# Edits to a minibinder against a DUF302 domain-containing protein from Hymenobacter coccineus

Target sequence: MGLLHTTAADLPHFVLAHAKVMAMVVRAESAAGARLRPVFEQFATNRAYAGITFVWLPAADAAPAGPLLTAPFFCTFAQGQLVYSDTLTTEQQVRGVLHALHAHG

Starting binder sequence: FELFLESLSDEDKIDFFLLILEHNIEILENDDDVDPKIKKYYIKILRDFKDFLEKKAKKNKNPKEKKIFLQFYAFLFLELIESIRKIIQKESQ

Co-folded model of the target and the binder:
């Protein structure tokens, strides 16, 4: 399926259409974002996680407060319900959240 | 805070967020110690977020989508409010 580019307006569509969704919100200038983007893309193409829909959106498209994000923001949804949200800066943190979503339910 | 929010209908959550945004605009407008450039910048974000929430509530007629919007934006809302708290704290030192 791969990593899908979305908008804040379309995000609820992905959340309602898919059993599990993991989203990354990132500023263009973020060093952590630049490091984590390829990692997130690798997770999105890994068949072990085929039941999860991976999306990303620019912080500028998220909300007026999106540019205030100091680190990439991640949120996960299962069966249309928010499971986790926080800023994360390392691959280990992202992998941990991903594994928790994968095991959910 | 999260438990209180879970007890509110989606309309009541929007009203609650709007009240908090208005309160923070008032706090910044009345704070003589905050750098005027920083004050103007954050007041604009607060007003834009208020307008954004009002438009989303009016335009989204799907209750499930509205709930997801609110869950997603709760984090960004809290980040904005925390940023303002830190600014006021820093300027008072």
């Amino acid at each position: 399926m791969g990593l899908l580019h979305t908008t804040a307006a379309d995000l609820p569509h992905f959340v309602l259409a898919h059993a599990k969704v993991m989203a990354m919100v990132v500023r263009a200038e973020s060093a952590a974002g630049a490091r984590l983007r390829p990692v997130f893309e690798q997770f999105a193409t890994n068949r072990a996680y085929a039941g999860i829909t991976f999306v990303w959106l620019p912080a500028a498209d998220a909300a007026p407060a999106g540019p205030l994000l100091t680190a990439p923001f991640f949120c996960t949804f299962a069966q249309g319900q928010l499971v986790y949200s926080d800023t994360l800066t390392t691959e280990q943190q992202v992998r941990g959240v991903l594994h928790a979503l994968h095991a959910h339910g | 805070f999260e438990l209180f929010l879970e007890s509110l209908s989606d309309e009541d959550k929007i009203d609650f967020f709007l009240l908090i945004l208005e309160h923070n605009i008032e706090i910044l407008e009345n704070d003589d110690d905050v750098d005027p450039k920083i004050k103007k910048y954050y007041i604009k974000i607060l007003r834009d977020f208020k307008d954004f929430l009002e438009k989303k509530a009016k335009k989204n007629k799907n209750p499930k989508e509205k709930k997801i919007f609110l869950q997603f934006y709760a984090f960004l809302f809290l980040e904005l409010i925390e940023s303002i708290r830190k600014i006021i704290q820093k300027e008072s030192q």

Nothing was measured experimentally; all structures and binding effects were computational predictions.

1. The first mutant carried Ile68Thr in binder helix 4, where Ile68 lay against target Pro12, Val15, Leu16 and Phe77. Computed binding went down sharply from the starting design, and the mutant could not be placed reliably on the target. Threonine kept the branched shape but introduced a hydroxyl, which probably suited this nonpolar patch poorly.

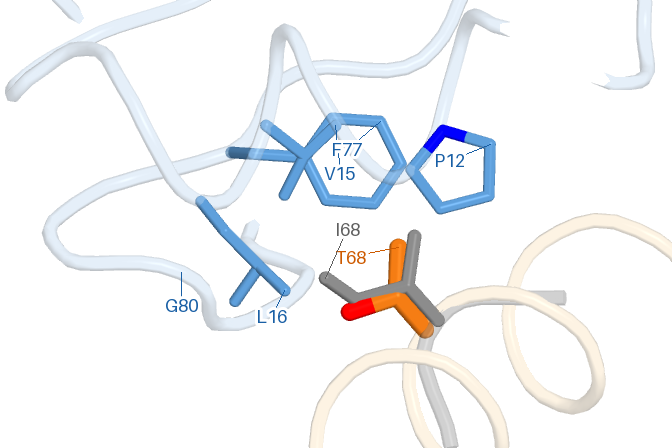
Ile68Thr beside target Pro12, Val15, Leu16 and Phe77, with the old side chain gray, the new one orange and target residues blue. In every panel, a dashed line is a polar contact in that particular model; the text goes by what most predictions agree on, which may be fewer bonds.

2. Leu76Val shortened a helix 4 side chain that touched target Leu69. Predicted affinity was far lower than for the starting design, and no dependable bound structure emerged. Both residues are hydrophobic, so the likely cause was valine's shorter reach or its weaker preference for helices.

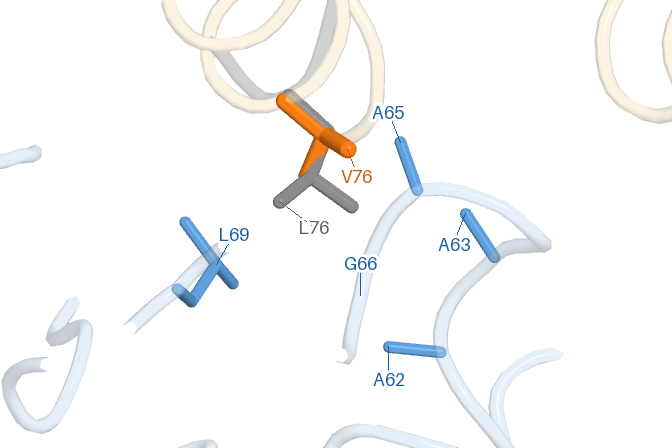
Leu76Val near target Ala62, Ala63, Ala65 and Leu69.

3. Phe49Tyr/Phe72Leu changed two binder rings. Phe49 in helix 3 met target Ala65, while Phe72 in helix 4 sat among target Leu11, Val25, Ala62, Phe73 and Cys75. The pair was computed to be highly unfavorable and left the binding mode uncertain. Leucine may have underfilled the hydrophobic pocket, although the added hydroxyl at position 49 could also have contributed.

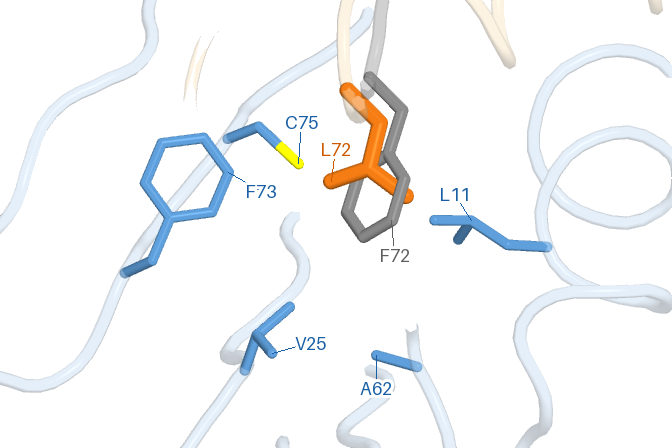
Phe72Leu among target Leu11, Val25, Ala62, Phe73 and Cys75.

4. Glu65Gln/Gln71Met altered two polar residues of helix 4. Glu65 touched target Pro12, and Gln71 rested on target Leu82 and hydrogen-bonded to its backbone. Computed binding went down steeply, with no well-defined complex. Methionine cannot reproduce an amide's hydrogen bonding, a plausible cost that could not be separated from the loss of charge at position 65.

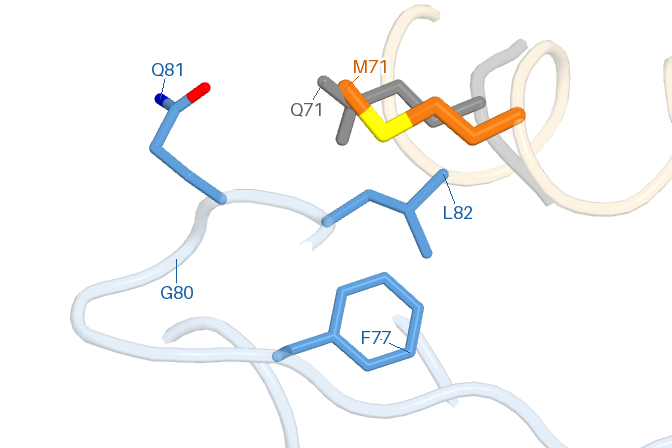
Gln71Met near target Phe77, Gln81 and Leu82.

5. Ile68Met/Tyr73Phe replaced the isoleucine on the patch around target Val15, along with a helix 4 tyrosine that contacted target Ala62 and Ala63 and hydrogen-bonded to the Ala62 backbone. Predicted affinity was much lower, and the binder's placement was unresolved. Removing the tyrosine hydroxyl may have cost that bond, and flexible methionine may have fitted less well than a branched residue.

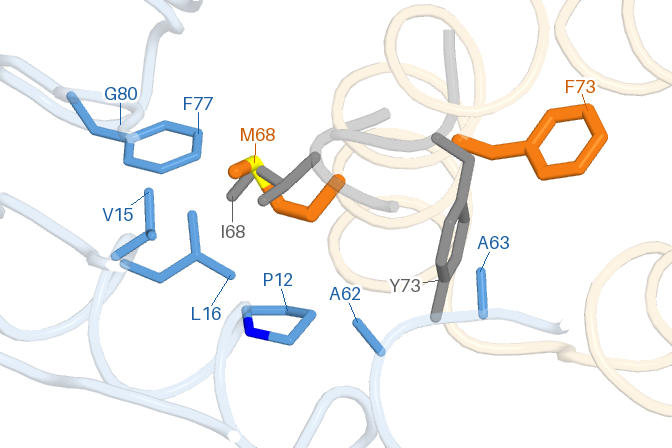
Ile68Met/Tyr73Phe with target Pro12, Val15, Leu16, Ala62, Ala63 and Phe77.

6. In Phe69Ser/Tyr73Arg, the same tyrosine was exchanged together with helix 4 residue Phe69, which leaned on target Pro12. This combination was computed to be strongly unfavorable, so the starting sequence remained the best design so far. No trustworthy bound arrangement was found. The loss of two aromatic surfaces, or a new charge beside the target's alanines, could have been responsible.

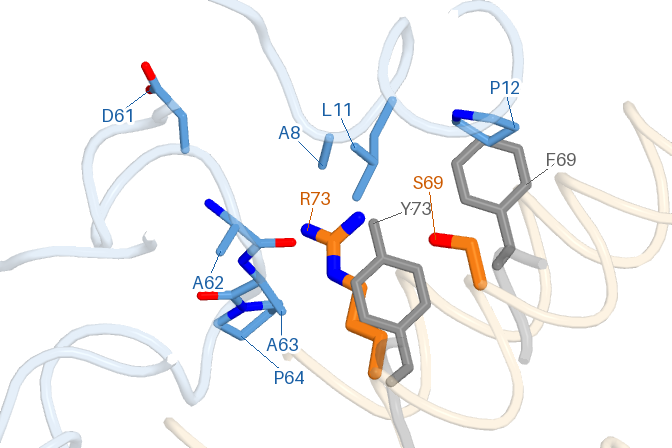
Phe69Ser/Tyr73Arg overlaid on the earlier design's pose, near target Leu11, Pro12, Ala62 and Ala63.

7. Ile68Val/Tyr73Gln again changed the binder residues facing the target's Val15 patch and Ala62 backbone. Computed binding went up, and this mutant became the best design so far. Val68 retained target Pro12, Val15 and Leu16 but not Phe77, and Gln73 kept the backbone hydrogen bond without the ring's packing. Nearby, binder Ile45 took over target Ala65 from Phe49, binder Leu76 reached target Ala62, and binder Phe75 traded target Phe73 and Asp86 for Leu82. A branched nonpolar residue at 68 and a neutral hydrogen-bond donor at 73 apparently sufficed, though neither edit was tested alone.

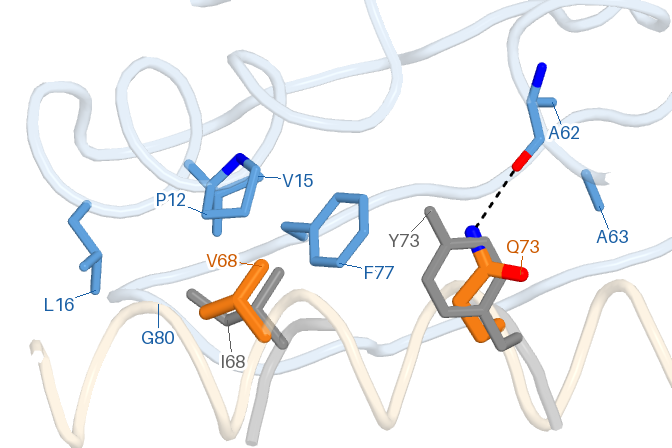
Ile68Val/Tyr73Gln with target Pro12, Val15, Leu16, Ala62, Ala63 and Phe77.

8. Ile45Asp put an acid in helix 3, where Ile45 covered target Ala65 and Leu68. Predicted affinity was far lower than for mutant 7, and the model settled on no reliable complex. A carboxylate there would probably have had to shed water without finding a polar partner, while also giving up hydrophobic contact.

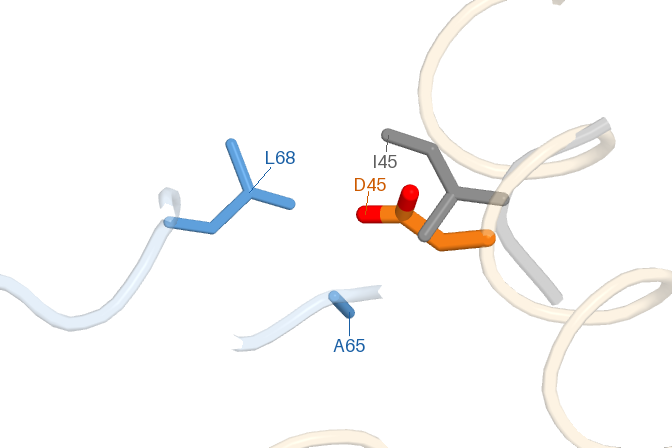
Ile45Asp overlaid on the earlier design's pose, beside target Ala65 and Leu68.

9. Gln71Tyr/Glu79Lys replaced the glutamine bonded to target Leu82 and a helix 4 glutamate that touched target Phe73 and Thr87, close to the like charge of target Asp86. Computed binding was essentially unchanged, and mutant 7 was retained. Lys79 formed a salt bridge with Asp86, whereas Tyr71 lost the backbone bond and only grazed Leu82. A gain at one site may have offset a loss at the other.

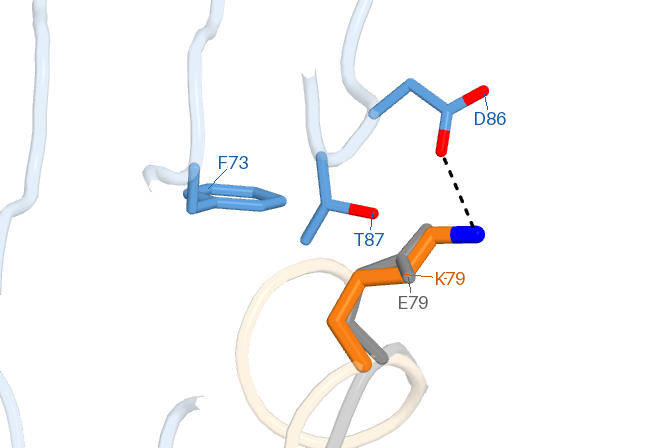
Glu79Lys facing target Phe73, Asp86 and Thr87.

10. Phe49Thr/Glu79Gln neutralized the glutamate near target Asp86 and shrank binder Phe49, which by then lay on target Ala63 and Pro64. Predicted affinity was higher, and both edits were carried forward. Thr49 touched target Ala65 and hydrogen-bonded to its backbone, while Gln79 stayed against target Phe73 and Thr87. Binder Ser83 also bonded to the backbone of target Leu68, and binder Leu76 met target Leu69. Relief of charge repulsion, the added hydrogen bonds or both could have explained the gain.

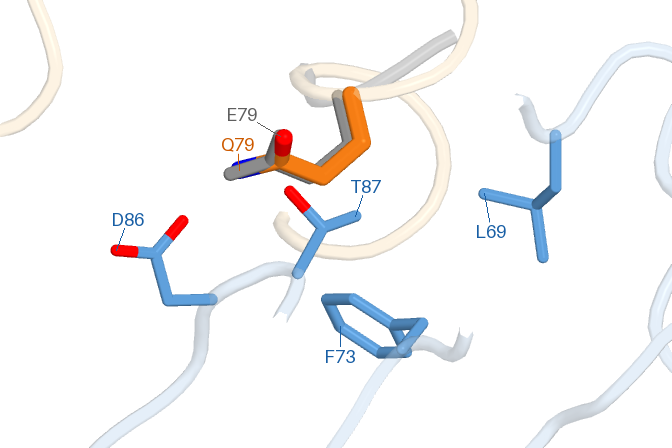
Glu79Gln near target Leu69, Phe73, Asp86 and Thr87.

11. Asn60Phe placed a ring at a binder loop position that had no consistent contact with the target. Predicted affinity stayed about level with mutant 10, and the edit was not kept. Phe60 reached target Ala9 and Pro12, but binder Thr49 and Gln71 lost their hydrogen bonds to the target backbone, perhaps cancelling the benefit.

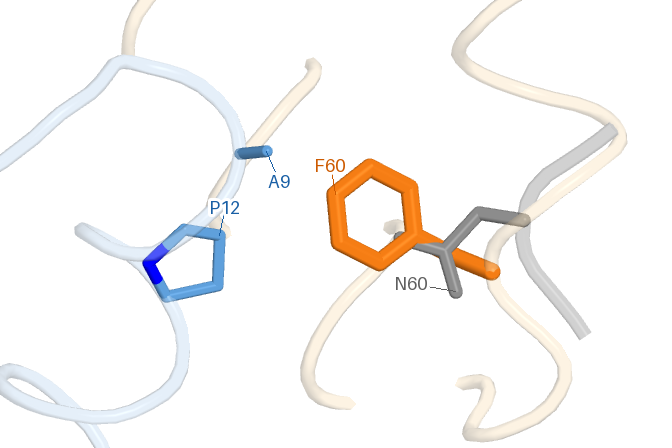
Asn60Phe beside target Ala9 and Pro12.

12. Leu19Ala trimmed a helix 2 residue that made no lasting target contact. The edit was computed to be favorable, making this mutant the best design so far. Ala19 also stayed off the target, yet binder Val68 gained target Phe77, binder Phe75 returned from target Leu82 to Phe73 and Asp86, and binder Thr49 lost its hold on target Ala65. The contacts offered no direct explanation; altered packing between the binder's helices was one possibility.

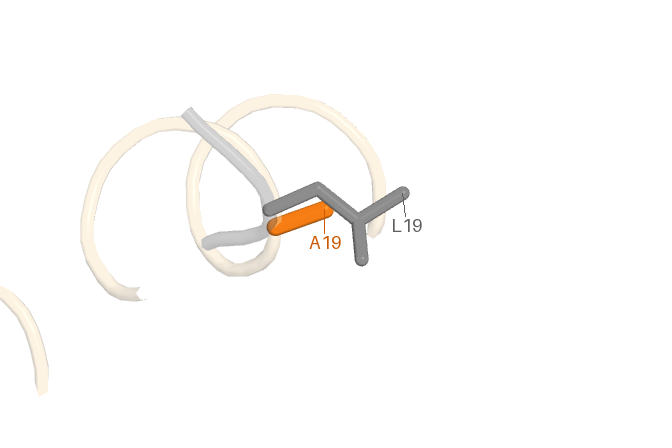
Leu19Ala with the earlier binder overlaid on the mutant's pose and no target residue near enough to draw.

13. Thr49Leu/Glu65Val made two binder positions hydrophobic. Thr49 only brushed target Pro64 and Ala65, while Glu65 lay on target Pro12 and Leu16 and hydrogen-bonded to target His13. Computed binding went down relative to mutant 12. Leu49 contacted Pro64, and Val65 touched all three of the glutamate's partners but made no hydrogen bond. That missing bond was a plausible cause, though the two edits were not separated.

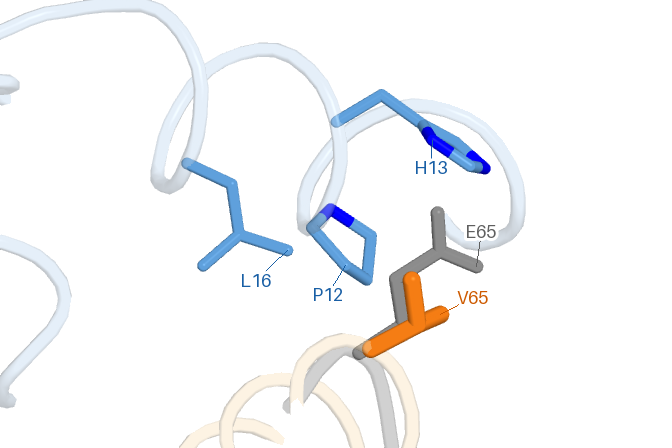
Glu65Val against target Pro12, His13 and Leu16.

14. Phe75Ala removed a helix 4 ring that spanned target Phe73, Asp86 and Thr87. Predicted affinity was lower, and the edit was dropped. Ala75 made only marginal contact with target Phe73, Leu82 and Ser85, and binder Phe72 and Leu76 lost target Leu57 and Ala63, respectively. Hydrogen bonds gained by binder Thr49 and Gln71 apparently did not make up for the lost packing.

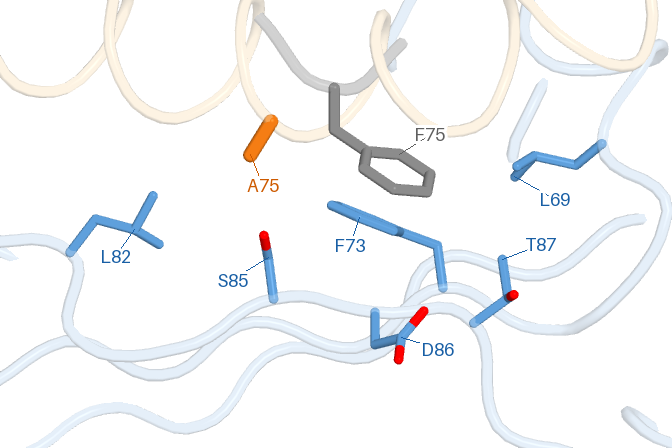
Phe75Ala near target Phe73, Leu82, Ser85, Asp86 and Thr87.

15. Phe72Met changed only the binder residue in the pocket of target Leu11, Val25, Leu57, Ala62, Phe73 and Cys75. It was computed to be unfavorable against mutant 12. Met72 kept Leu11, Leu57 and Ala62 but missed the rest, and binder Gln71 lost its bond to target Leu82. A slender, flexible chain probably filled this pocket less completely than a flat ring.

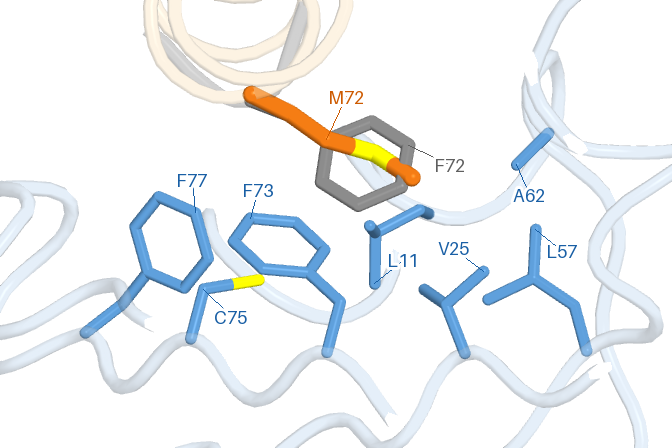
Phe72Met among target Leu11, Val25, Leu57, Ala62, Phe73 and Cys75.

16. Asp15Lys reversed a charge in helix 2, at a position with no persistent target contact. Computed binding went down by a large margin, and the edit was discarded. Lys15 likewise stayed clear of the target, but binder Phe75 shifted from target Phe73, Asp86 and Thr87 to Leu82, and binder Gln79 picked up Phe73 and Thr87. These shifts did not account for so large an effect; disturbed charge interactions within the binder may have played a part.

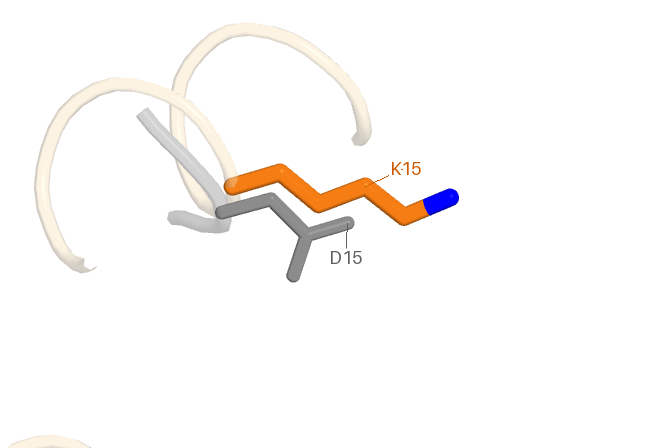
Asp15Lys with the earlier binder overlaid on the mutant's pose and no target residue within drawing range.

The best design overall was mutant 12, which carried Leu19Ala/Phe49Thr/Ile68Val/Tyr73Gln/Glu79Gln. Its predicted affinity was far higher than that of the starting design, and its interface was modelled with confidence.

Final binder sequence: FELFLESLSDEDKIDFFLAILEHNIEILENDDDVDPKIKKYYIKILRDTKDFLEKKAKKNKNPKEKKVFLQFQAFLFLQLIESIRKIIQKESQ

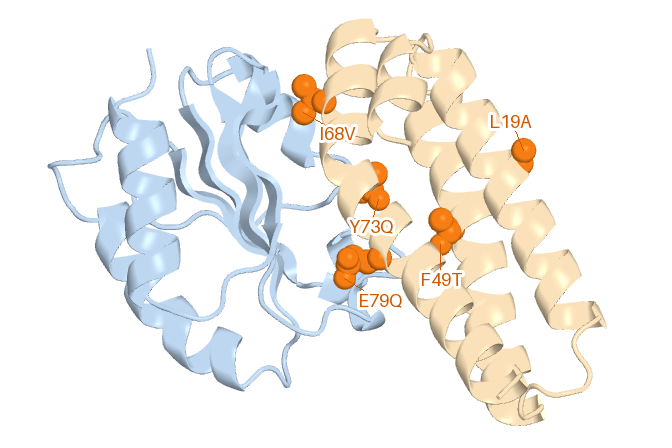
The whole final complex, with the target pale blue, the binder pale orange and side chains that differ from the start as orange spheres.

Taken together, the predictions favored a binder that presented a hydrophobic face of helix 4 to this target. They favored aromatic rings at position 72, in the pocket lined by target Leu11, Val25 and Phe73, and at 75, over target Phe73, Asp86 and Thr87. Position 68 suited a branched nonpolar residue against target Pro12, Val15 and Leu16, and position 76 suited leucine over valine. From helix 3, nonpolar Ile45 covered target Ala65 and Leu68.

Around this core, the favored design kept hydrogen bonds from binder Gln71 and Gln73 to the target backbone at Leu82 and Ala62, and from binder Glu65 to target His13. It also had a neutral residue at 79, near target Asp86, and a small polar one at 49. These preferences were less certain because they came from paired edits.

The predictions argued against a polar group at binder position 68, an acid at 45, and smaller side chains at 72, 75 or 76. An added salt bridge or loop contact brought no net computed gain when backbone hydrogen bonds were lost with it. Helix 2 mattered even at positions away from the target, where the predictions favored alanine over leucine at 19 and aspartate over lysine at 15.